Reading a nanobody interface, one variant at a time

How does a nanobody grip a surface where helix meets strand, and where nonpolar side chains lie among acidic groups and exposed backbone? Covering such a site means displacing water without leaving polar groups unpartnered. The target here is a DUF2470 domain-containing protein from Microbacteriaceae. All structures and binding effects below are computed estimates that only experiments could confirm.

Target sequence: MSHRFDDAARAGVLGHMNGDHAEDNLLITRAHAPSDVEPADIVGAVMTDLDGDTGTWVATLVGGREVEVFVAWPGAPISERPHLRREIVALYDESCRRLGIEPRPHD

Starting nanobody: EVQLVESGGGLVQPGGSLTLSCAASGSISDMFILAWYRQAPGKKRELVAGILKNGTILYMDSVKGRFTISRDNAKNSVYLQMNSLRAEDTAVYYCAALRTGGGVSRYWGQGTLVTVSS

In silico complex, binder last:
Amino acid sequence: MSHRFDDAARAGVLGHMNGDHAEDNLLITRAHAPSDVEPADIVGAVMTDLDGDTGTWVATLVGGREVEVFVAWPGAPISERPHLRREIVALYDESCRRLGIEPRPHD
Amino acid sequence: EVQLVESGGGLVQPGGSLTLSCAASGSISDMFILAWYRQAPGKKRELVAGILKNGTILYMDSVKGRFTISRDNAKNSVYLQMNSLRAEDTAVYYCAALRTGGGVSRYWGQGTLVTVSS
Repeated sequence: MSHRFDDAARAGVLGHMNGDHAEDNLLITRAHAPSDVEPADIVGAVMTDLDGDTGTWVATLVGGREVEVFVAWPGAPISERPHLRREIVALYDESCRRLGIEPRPHD
Repeated sequence: EVQLVESGGGLVQPGGSLTLSCAASGSISDMFILAWYRQAPGKKRELVAGILKNGTILYMDSVKGRFTISRDNAKNSVYLQMNSLRAEDTAVYYCAALRTGGGVSRYWGQGTLVTVSS
């Protein structure tokens, strides 16, 4: 059973990912697009949930269709709040690598 | 396009209360996320409270039990009731909305200042 984080931990990550870093959602979902979805067809994404194994995004496709994208944390399983930031950074970096994009500096 | 306008900020003593209001220029009933963020001087903007389309309500730890987010779809408004205010709640508070379905659209208000000071 995947670890369930409390509301505050989830709010922190969702607020971060959907606030000033919303572009990261697009990169992550394109890098991890389901096999029946062309990455370039994803035109928007929001993060909607998470647990100790995965983050969950809703991606919007050209034409308006929405799909859920489930992405395993690079270091899953996790069960501690500080690991969420570590995994978000790792997932962003891996997504940039898959797409051939230079990741922004982390600080 | 939706415009968001916050009001209700001001100067208040510790332990006091304020209600923030956010008026939207259009419907908010289909928004995926309705939220309040805040940014204190020298800090990054952070989520304070949010309502997801499925009804889930989230609060940051430091405000849980003191702040209440609510919405009124008929008035296209989002509210933040802030009780038991502390000096560390001093910040500019922003209303935000996120729409999906036909592309991701993110809307921010201009912000309203809340100062908690004796």

Each candidate is built on the template, meaning the best design so far, and compared with it. Numbering runs sequentially along each chain, not by an antibody scheme. Target residues are always labelled as such; all others belong to the nanobody.

Does K53R, in CDR2, compromise predicted recognition of the target?

Prediction: No, recognition improves. K53 has no stable partner, whereas R53 forms a salt bridge with target E66, plausibly through its longer reach. F32 also gains contact with target V58, I33 meets target V46, and T100 hydrogen-bonds to target T60, although V104 leaves target A45 and V46. K53R enters the template.

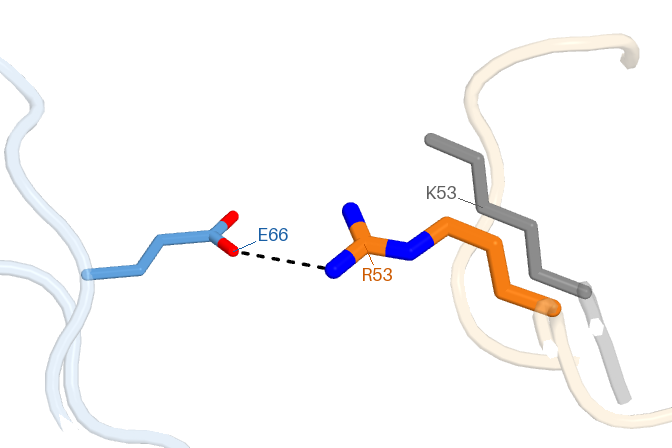
K53R beside target E66, with the old side chain gray, the new one orange and target residues blue. Only one of the repeated predictions is pictured each time, with dashes for its possible hydrogen bonds; only those that persist from model to model count as bonds in the text.

Is the candidate with F32M and R53L modelled as a poorer binder than the template?

Prediction: Yes, a poorer binder. In CDR1, the F32 ring rests against target T48, V58 and E66, while methionine only brushes the strands. Uncharged L53 loses the salt bridge to target E66, and the T100 hydrogen bond to target T60 disappears. Either mutation could be responsible, and neither is kept.

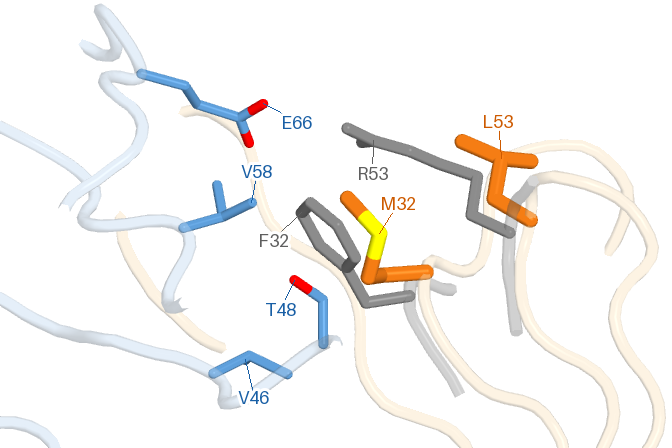
F32M and R53L with target V46, T48, V58 and E66.

Would T56N, in CDR2, be expected to mature affinity?

Prediction: No, it erodes affinity. Neither threonine nor asparagine makes lasting contact with the target here. I33 loses its contact with target V46, which suggests an indirect effect, but the cause is unclear. T56 stays.

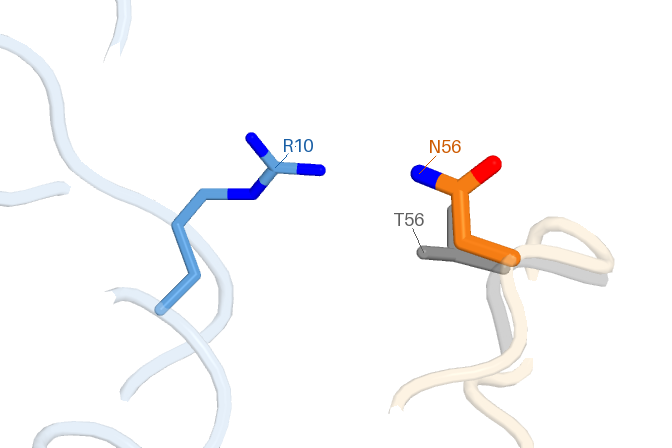
T56N with target R10.

Relative to the template, would L52F with G101S be expected to raise or lower binding?

Prediction: Raise it, most likely by a wide margin. In CDR2, L52 lies against target T48, whereas F52 reaches target L14 on the helix. In CDR3, G101 grazes target G44 and T60, and S101 has no consistent partner. A larger ring covering nonpolar surface is a plausible explanation, but the two effects are not separated. Both mutations join the template.

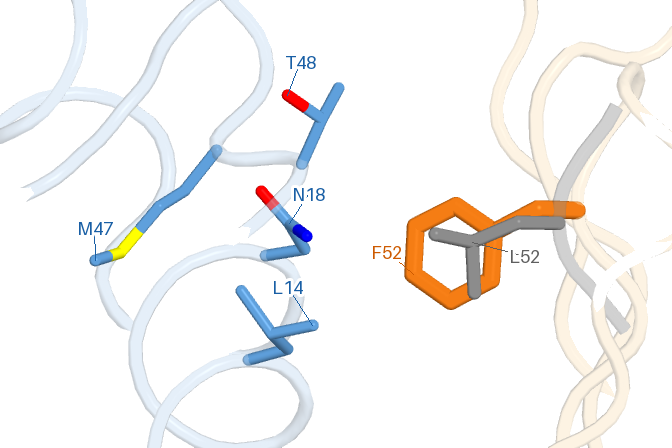
L52F with target L14, N18, M47 and T48.

Does I33M, in CDR1, compromise modelled recognition?

Prediction: Yes, severely. Isoleucine touches both target N18 on the helix and target V46 on the strand, while methionine keeps only the former. Neighbouring F32 also loses target V58. The flexible, unbranched chain may fill the space between helix and strand less well. The template keeps I33.

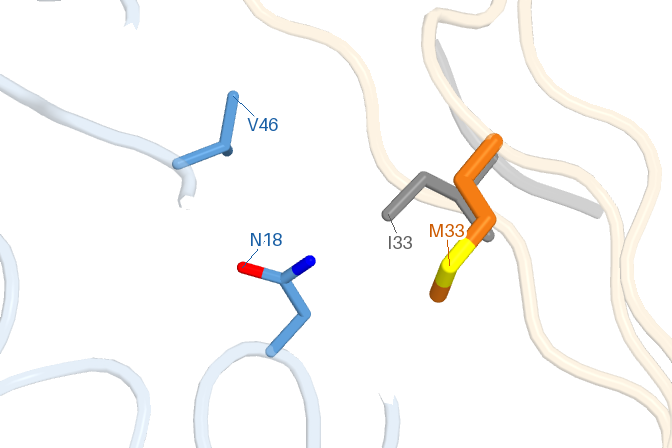
I33M with target N18 and V46.

Is the R106I candidate predicted to be a poorer binder than the template?

Prediction: No, it is a better binder. In CDR3, R106 lies against target G19 and hydrogen-bonds to its backbone, whereas isoleucine only skims target N18 and G19. These contacts do not explain the gain, though stripping water from arginine may cost more than its hydrogen bond repays. R106I is carried forward.

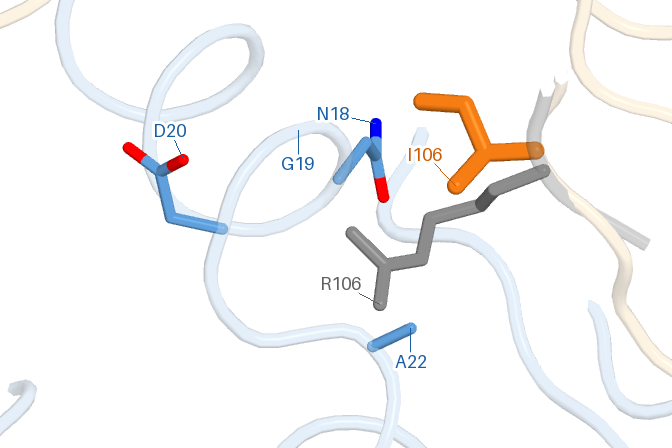
R106I with target N18, G19, D20 and A22.

Would Y59R, in CDR2, count as a predicted affinity-maturing mutation?

Prediction: No, it erodes affinity sharply. Both side chains make only glancing contact near target D7 and A11, but their neighbours rearrange. F52 moves from target L14 to target T48, and L58 trades target D7 and R10 for target L14. The harm may therefore be indirect. Y59 stays.

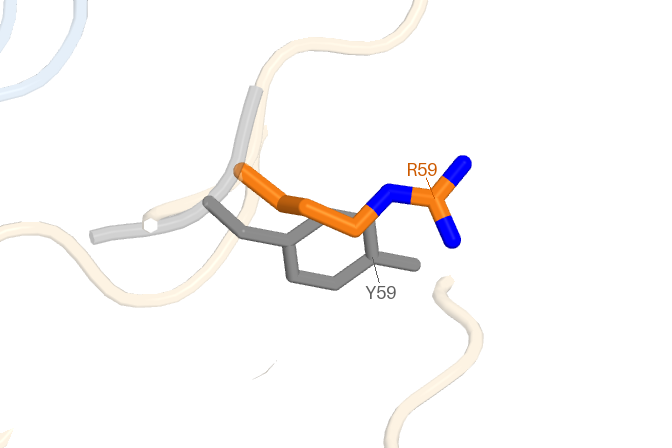
Y59R, with no target residue close enough to be drawn.

Would F32A be expected to raise or lower binding relative to the template?

Prediction: Lower it, most likely by a lot. Phenylalanine spreads across target V46, T48 and V58, while alanine's methyl group scarcely reaches target V46. Contacts also shift in CDR2 and CDR3, but the simplest reading is that nothing replaces the ring's cover of the strands. The template is unchanged.

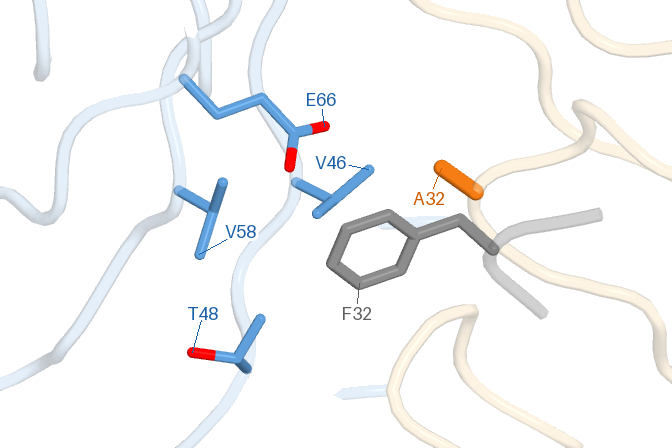
F32A with target V46, T48, V58 and E66.

Does pairing F32A with F52L compromise predicted recognition?

Prediction: Yes, recognition is badly compromised. A32 again gives up most of the strand contact, and L52 settles against target T48 where F52 meets target L14. A new hydrogen bond from T100 to target T60 evidently cannot compensate. Since F32A alone is already very costly, the share due to F52L is unknown. Neither is kept.

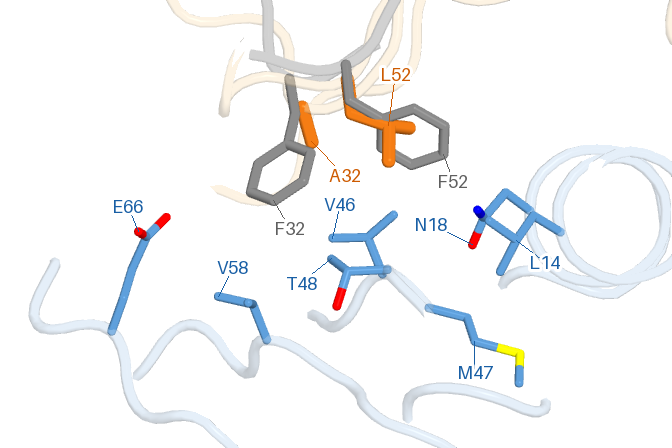
F32A and F52L with target L14, N18, V46, M47, T48, V58 and E66.

Is the candidate with F32S and I33Y computed to be a poorer binder than the template?

Prediction: No, it is a better binder. S32 retains contact with target V46 but gives up target T48 and V58. Y33 spans target N18 and V46, where I33 in this template meets only the former. Meanwhile F52 shifts from target L14 onto target V46 and T48, and L58 leaves target D7 and R10 for target L14.

Given the result for F32A, the rings at 33 and 52 may together be taking over the work of F32, though neither mutation is tested alone. Both enter the template.

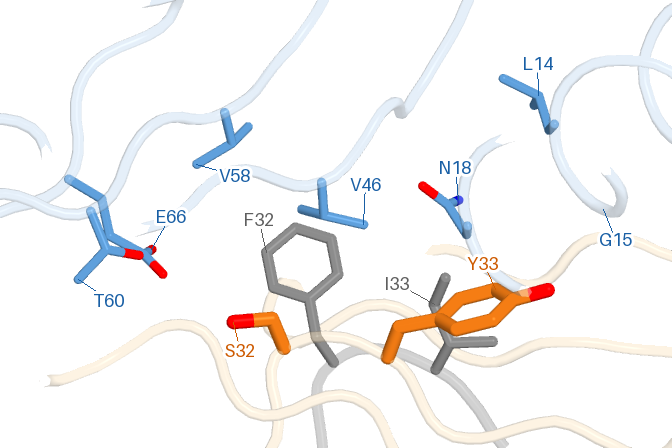
F32S and I33Y with target L14, G15, N18, V46, V58, T60 and E66.

Would Y59F be expected to mature affinity?

Prediction: No, affinity stays flat. With or without its hydroxyl, the ring only grazes target D7 and A11, so that group appears to contribute little. The template keeps Y59.

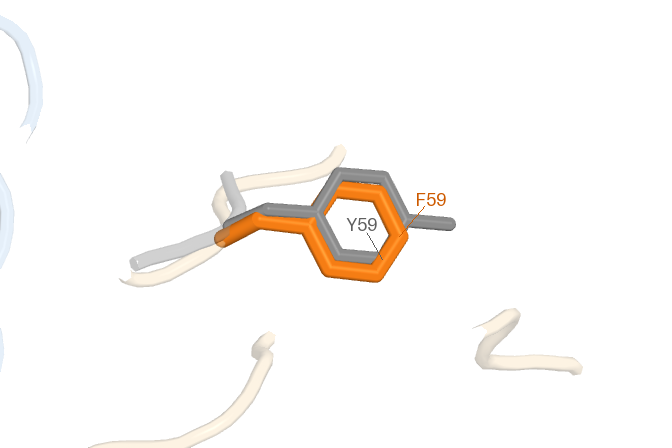
Y59F, with no target residue near enough to be shown.

On the current template, would Y59R be expected to raise or lower binding?

Prediction: Neither; it would likely leave binding about the same. Arginine, like tyrosine, just brushes target D7 and A11. The contrast with its earlier large penalty may arise because F52 and L58 already touch the partners they switch to in that candidate. A mutation's effect can depend on its surroundings. Y59 remains.

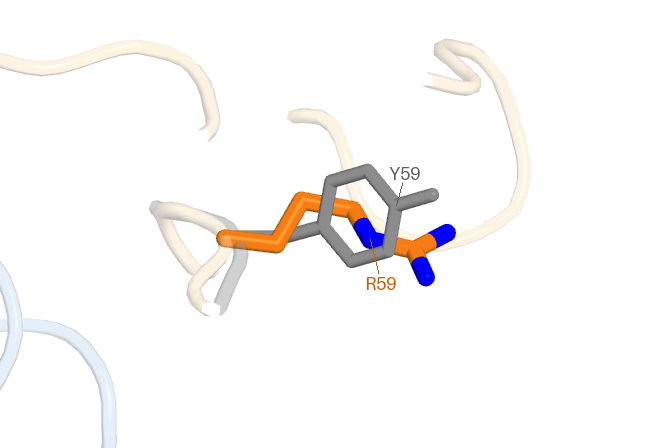
Y59R, with no target residue within drawing range.

Do F52S and R53N together compromise modelled recognition?

Prediction: Yes, drastically. In the template, F52 covers target V46 and T48, and R53 pairs with target E66. The candidate has no reliably predicted placement, so its contacts cannot be described. Removing both a nonpolar ring and a complementary charge is a likely cause. Both mutations are dropped.

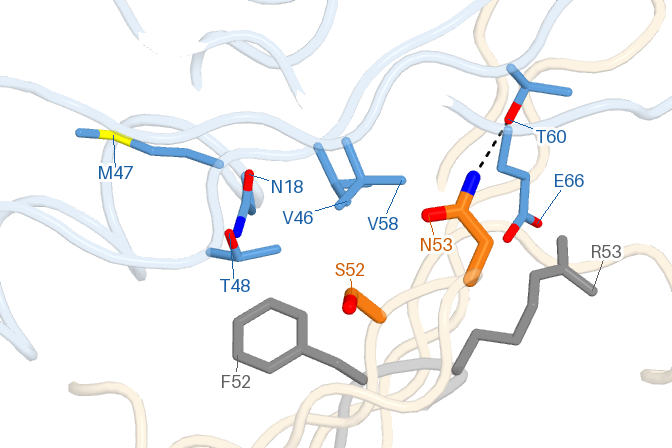
F52S and R53N with target N18, V46, M47, T48, V58, T60 and E66.

Is the candidate with L58D and Y59W predicted to be a poorer binder than the template?

Prediction: Yes, a far poorer binder. In the template's CDR2, L58 nestles against target A11 and L14, with Y59 at the rim. How the candidate would sit is uncertain. Aspartate probably suits that nonpolar patch badly, though bulky tryptophan may also contribute. The template stands.

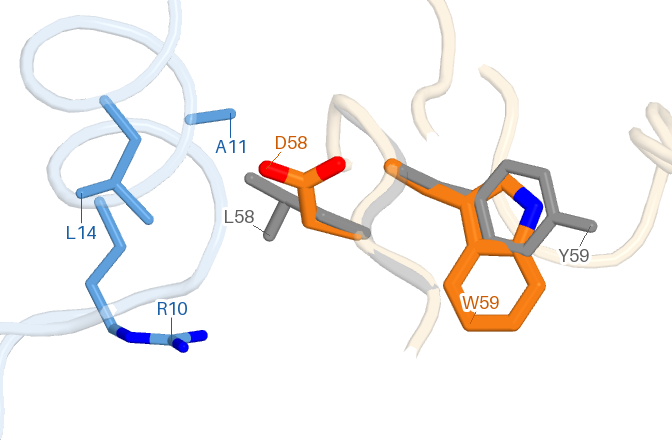
L58D and Y59W, laid onto the template's pose, with target R10, A11 and L14.

Would F52E with L58V be expected to mature affinity?

Prediction: No, the pair erodes affinity heavily. Again no dependable binding arrangement emerges. Glutamate would bring a charge to where F52 covers target V46 and T48, and the shorter valine may fall short of target A11 and L14. Both explanations are inferences, and neither mutation is retained.

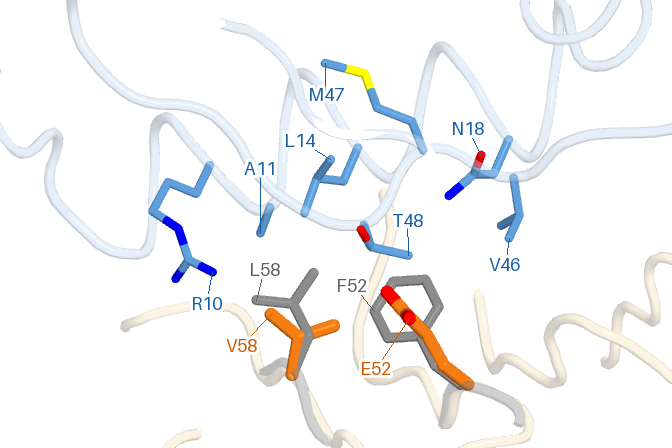
F52E and L58V, laid onto the template's pose, with target R10, A11, L14, N18, V46, M47 and T48.

Relative to the template, would R53K be expected to raise or lower binding?

Prediction: Neither; binding would likely hold steady. Lysine now makes the same salt bridge to target E66 as arginine, although Y33 loses contact with target V46. K53 lacks that bridge in the starting design, so forming it seems to matter more than which cation does so. R53 stays.

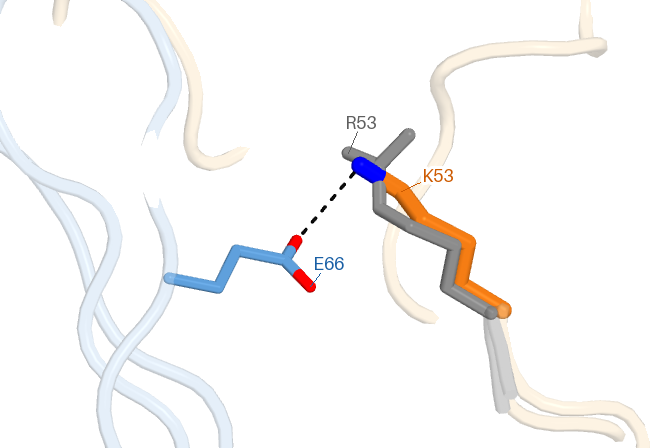
R53K with target E66.

Does combining F52L with L58F compromise predicted recognition?

Prediction: Yes, greatly. L52 keeps target T48 but loses target V46. F58 abandons leucine's contacts with target A11 and L14 and only grazes target T48. The swap preserves overall composition, which suggests that shape and placement matter beyond hydrophobicity. It is not adopted.

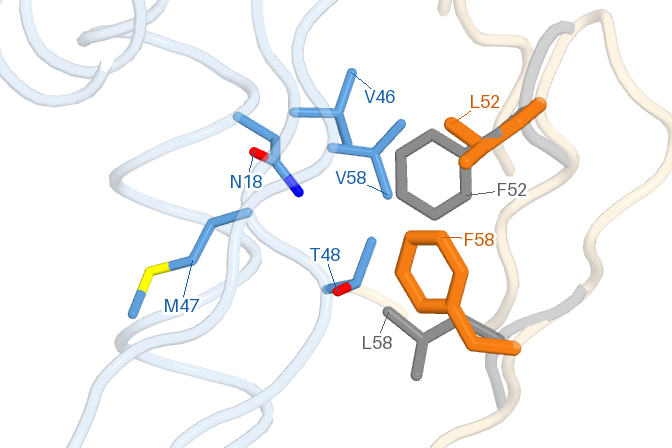
L58F and F52L, with the old nanobody laid onto the new pose, beside target N18, V46, M47, T48 and V58.

Is the candidate with F52V and L98M modelled as a poorer binder than the template?

Prediction: Yes, a much poorer binder. V52 still touches target V46 and T48, and in CDR3, M98 adds target N18 and A22 to leucine's contact with target V46. However, Y33 loses target V46 and L58 loses target A11. The fit may be looser despite the added partners, but neither mutation can be singled out. Neither is kept.

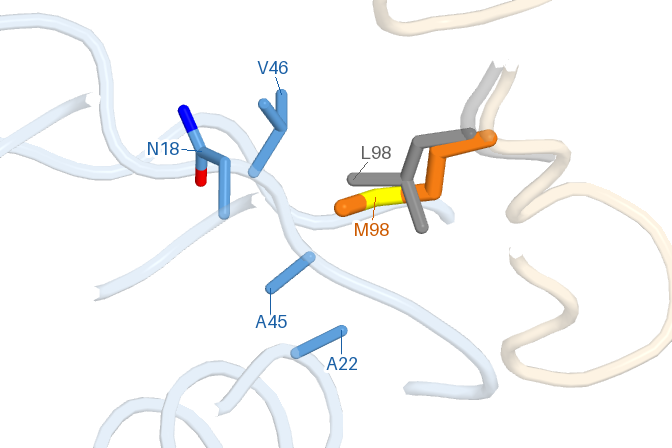
L98M with target N18, A22, A45 and V46.

The best design overall is the template carrying F32S, I33Y, L52F, K53R, G101S and R106I. It is predicted to bind far better than the starting nanobody, and its interface is modelled with confidence.

Final nanobody: EVQLVESGGGLVQPGGSLTLSCAASGSISDMSYLAWYRQAPGKKRELVAGIFRNGTILYMDSVKGRFTISRDNAKNSVYLQMNSLRAEDTAVYYCAALRTSGGVSIYWGQGTLVTVSS

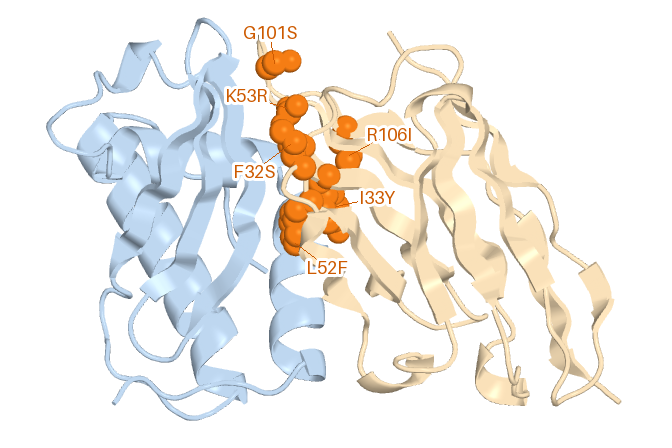
The whole final complex, with the target pale blue, the nanobody pale orange and side chains that differ from the start as orange spheres.

What does this target want from a binder? The predictions favor aromatic cover around target V46, supplied here by Y33 and F52 alongside L98. They also favor leucine at 58 against target A11 and L14, and a positive side chain at 53 that reaches target E66. Isoleucine is preferred to arginine at 106.

Framework residues complete the modelled interface, although no candidate tests them. Y37 hydrogen-bonds to the backbone of target G15 and G19, L47 and W108 rest on the helix, and R45 and K64 pair with target D20 and D7, respectively.

The predictions argue against methionine at 33, asparagine at 56, and removing the ring at 32 with nothing to replace it. Position 59 accepts arginine in one setting but not another. Every candidate that replaces F52 or L58 fares far worse, albeit always with two mutations present, so the favored course is to preserve both their nonpolar character and their shapes.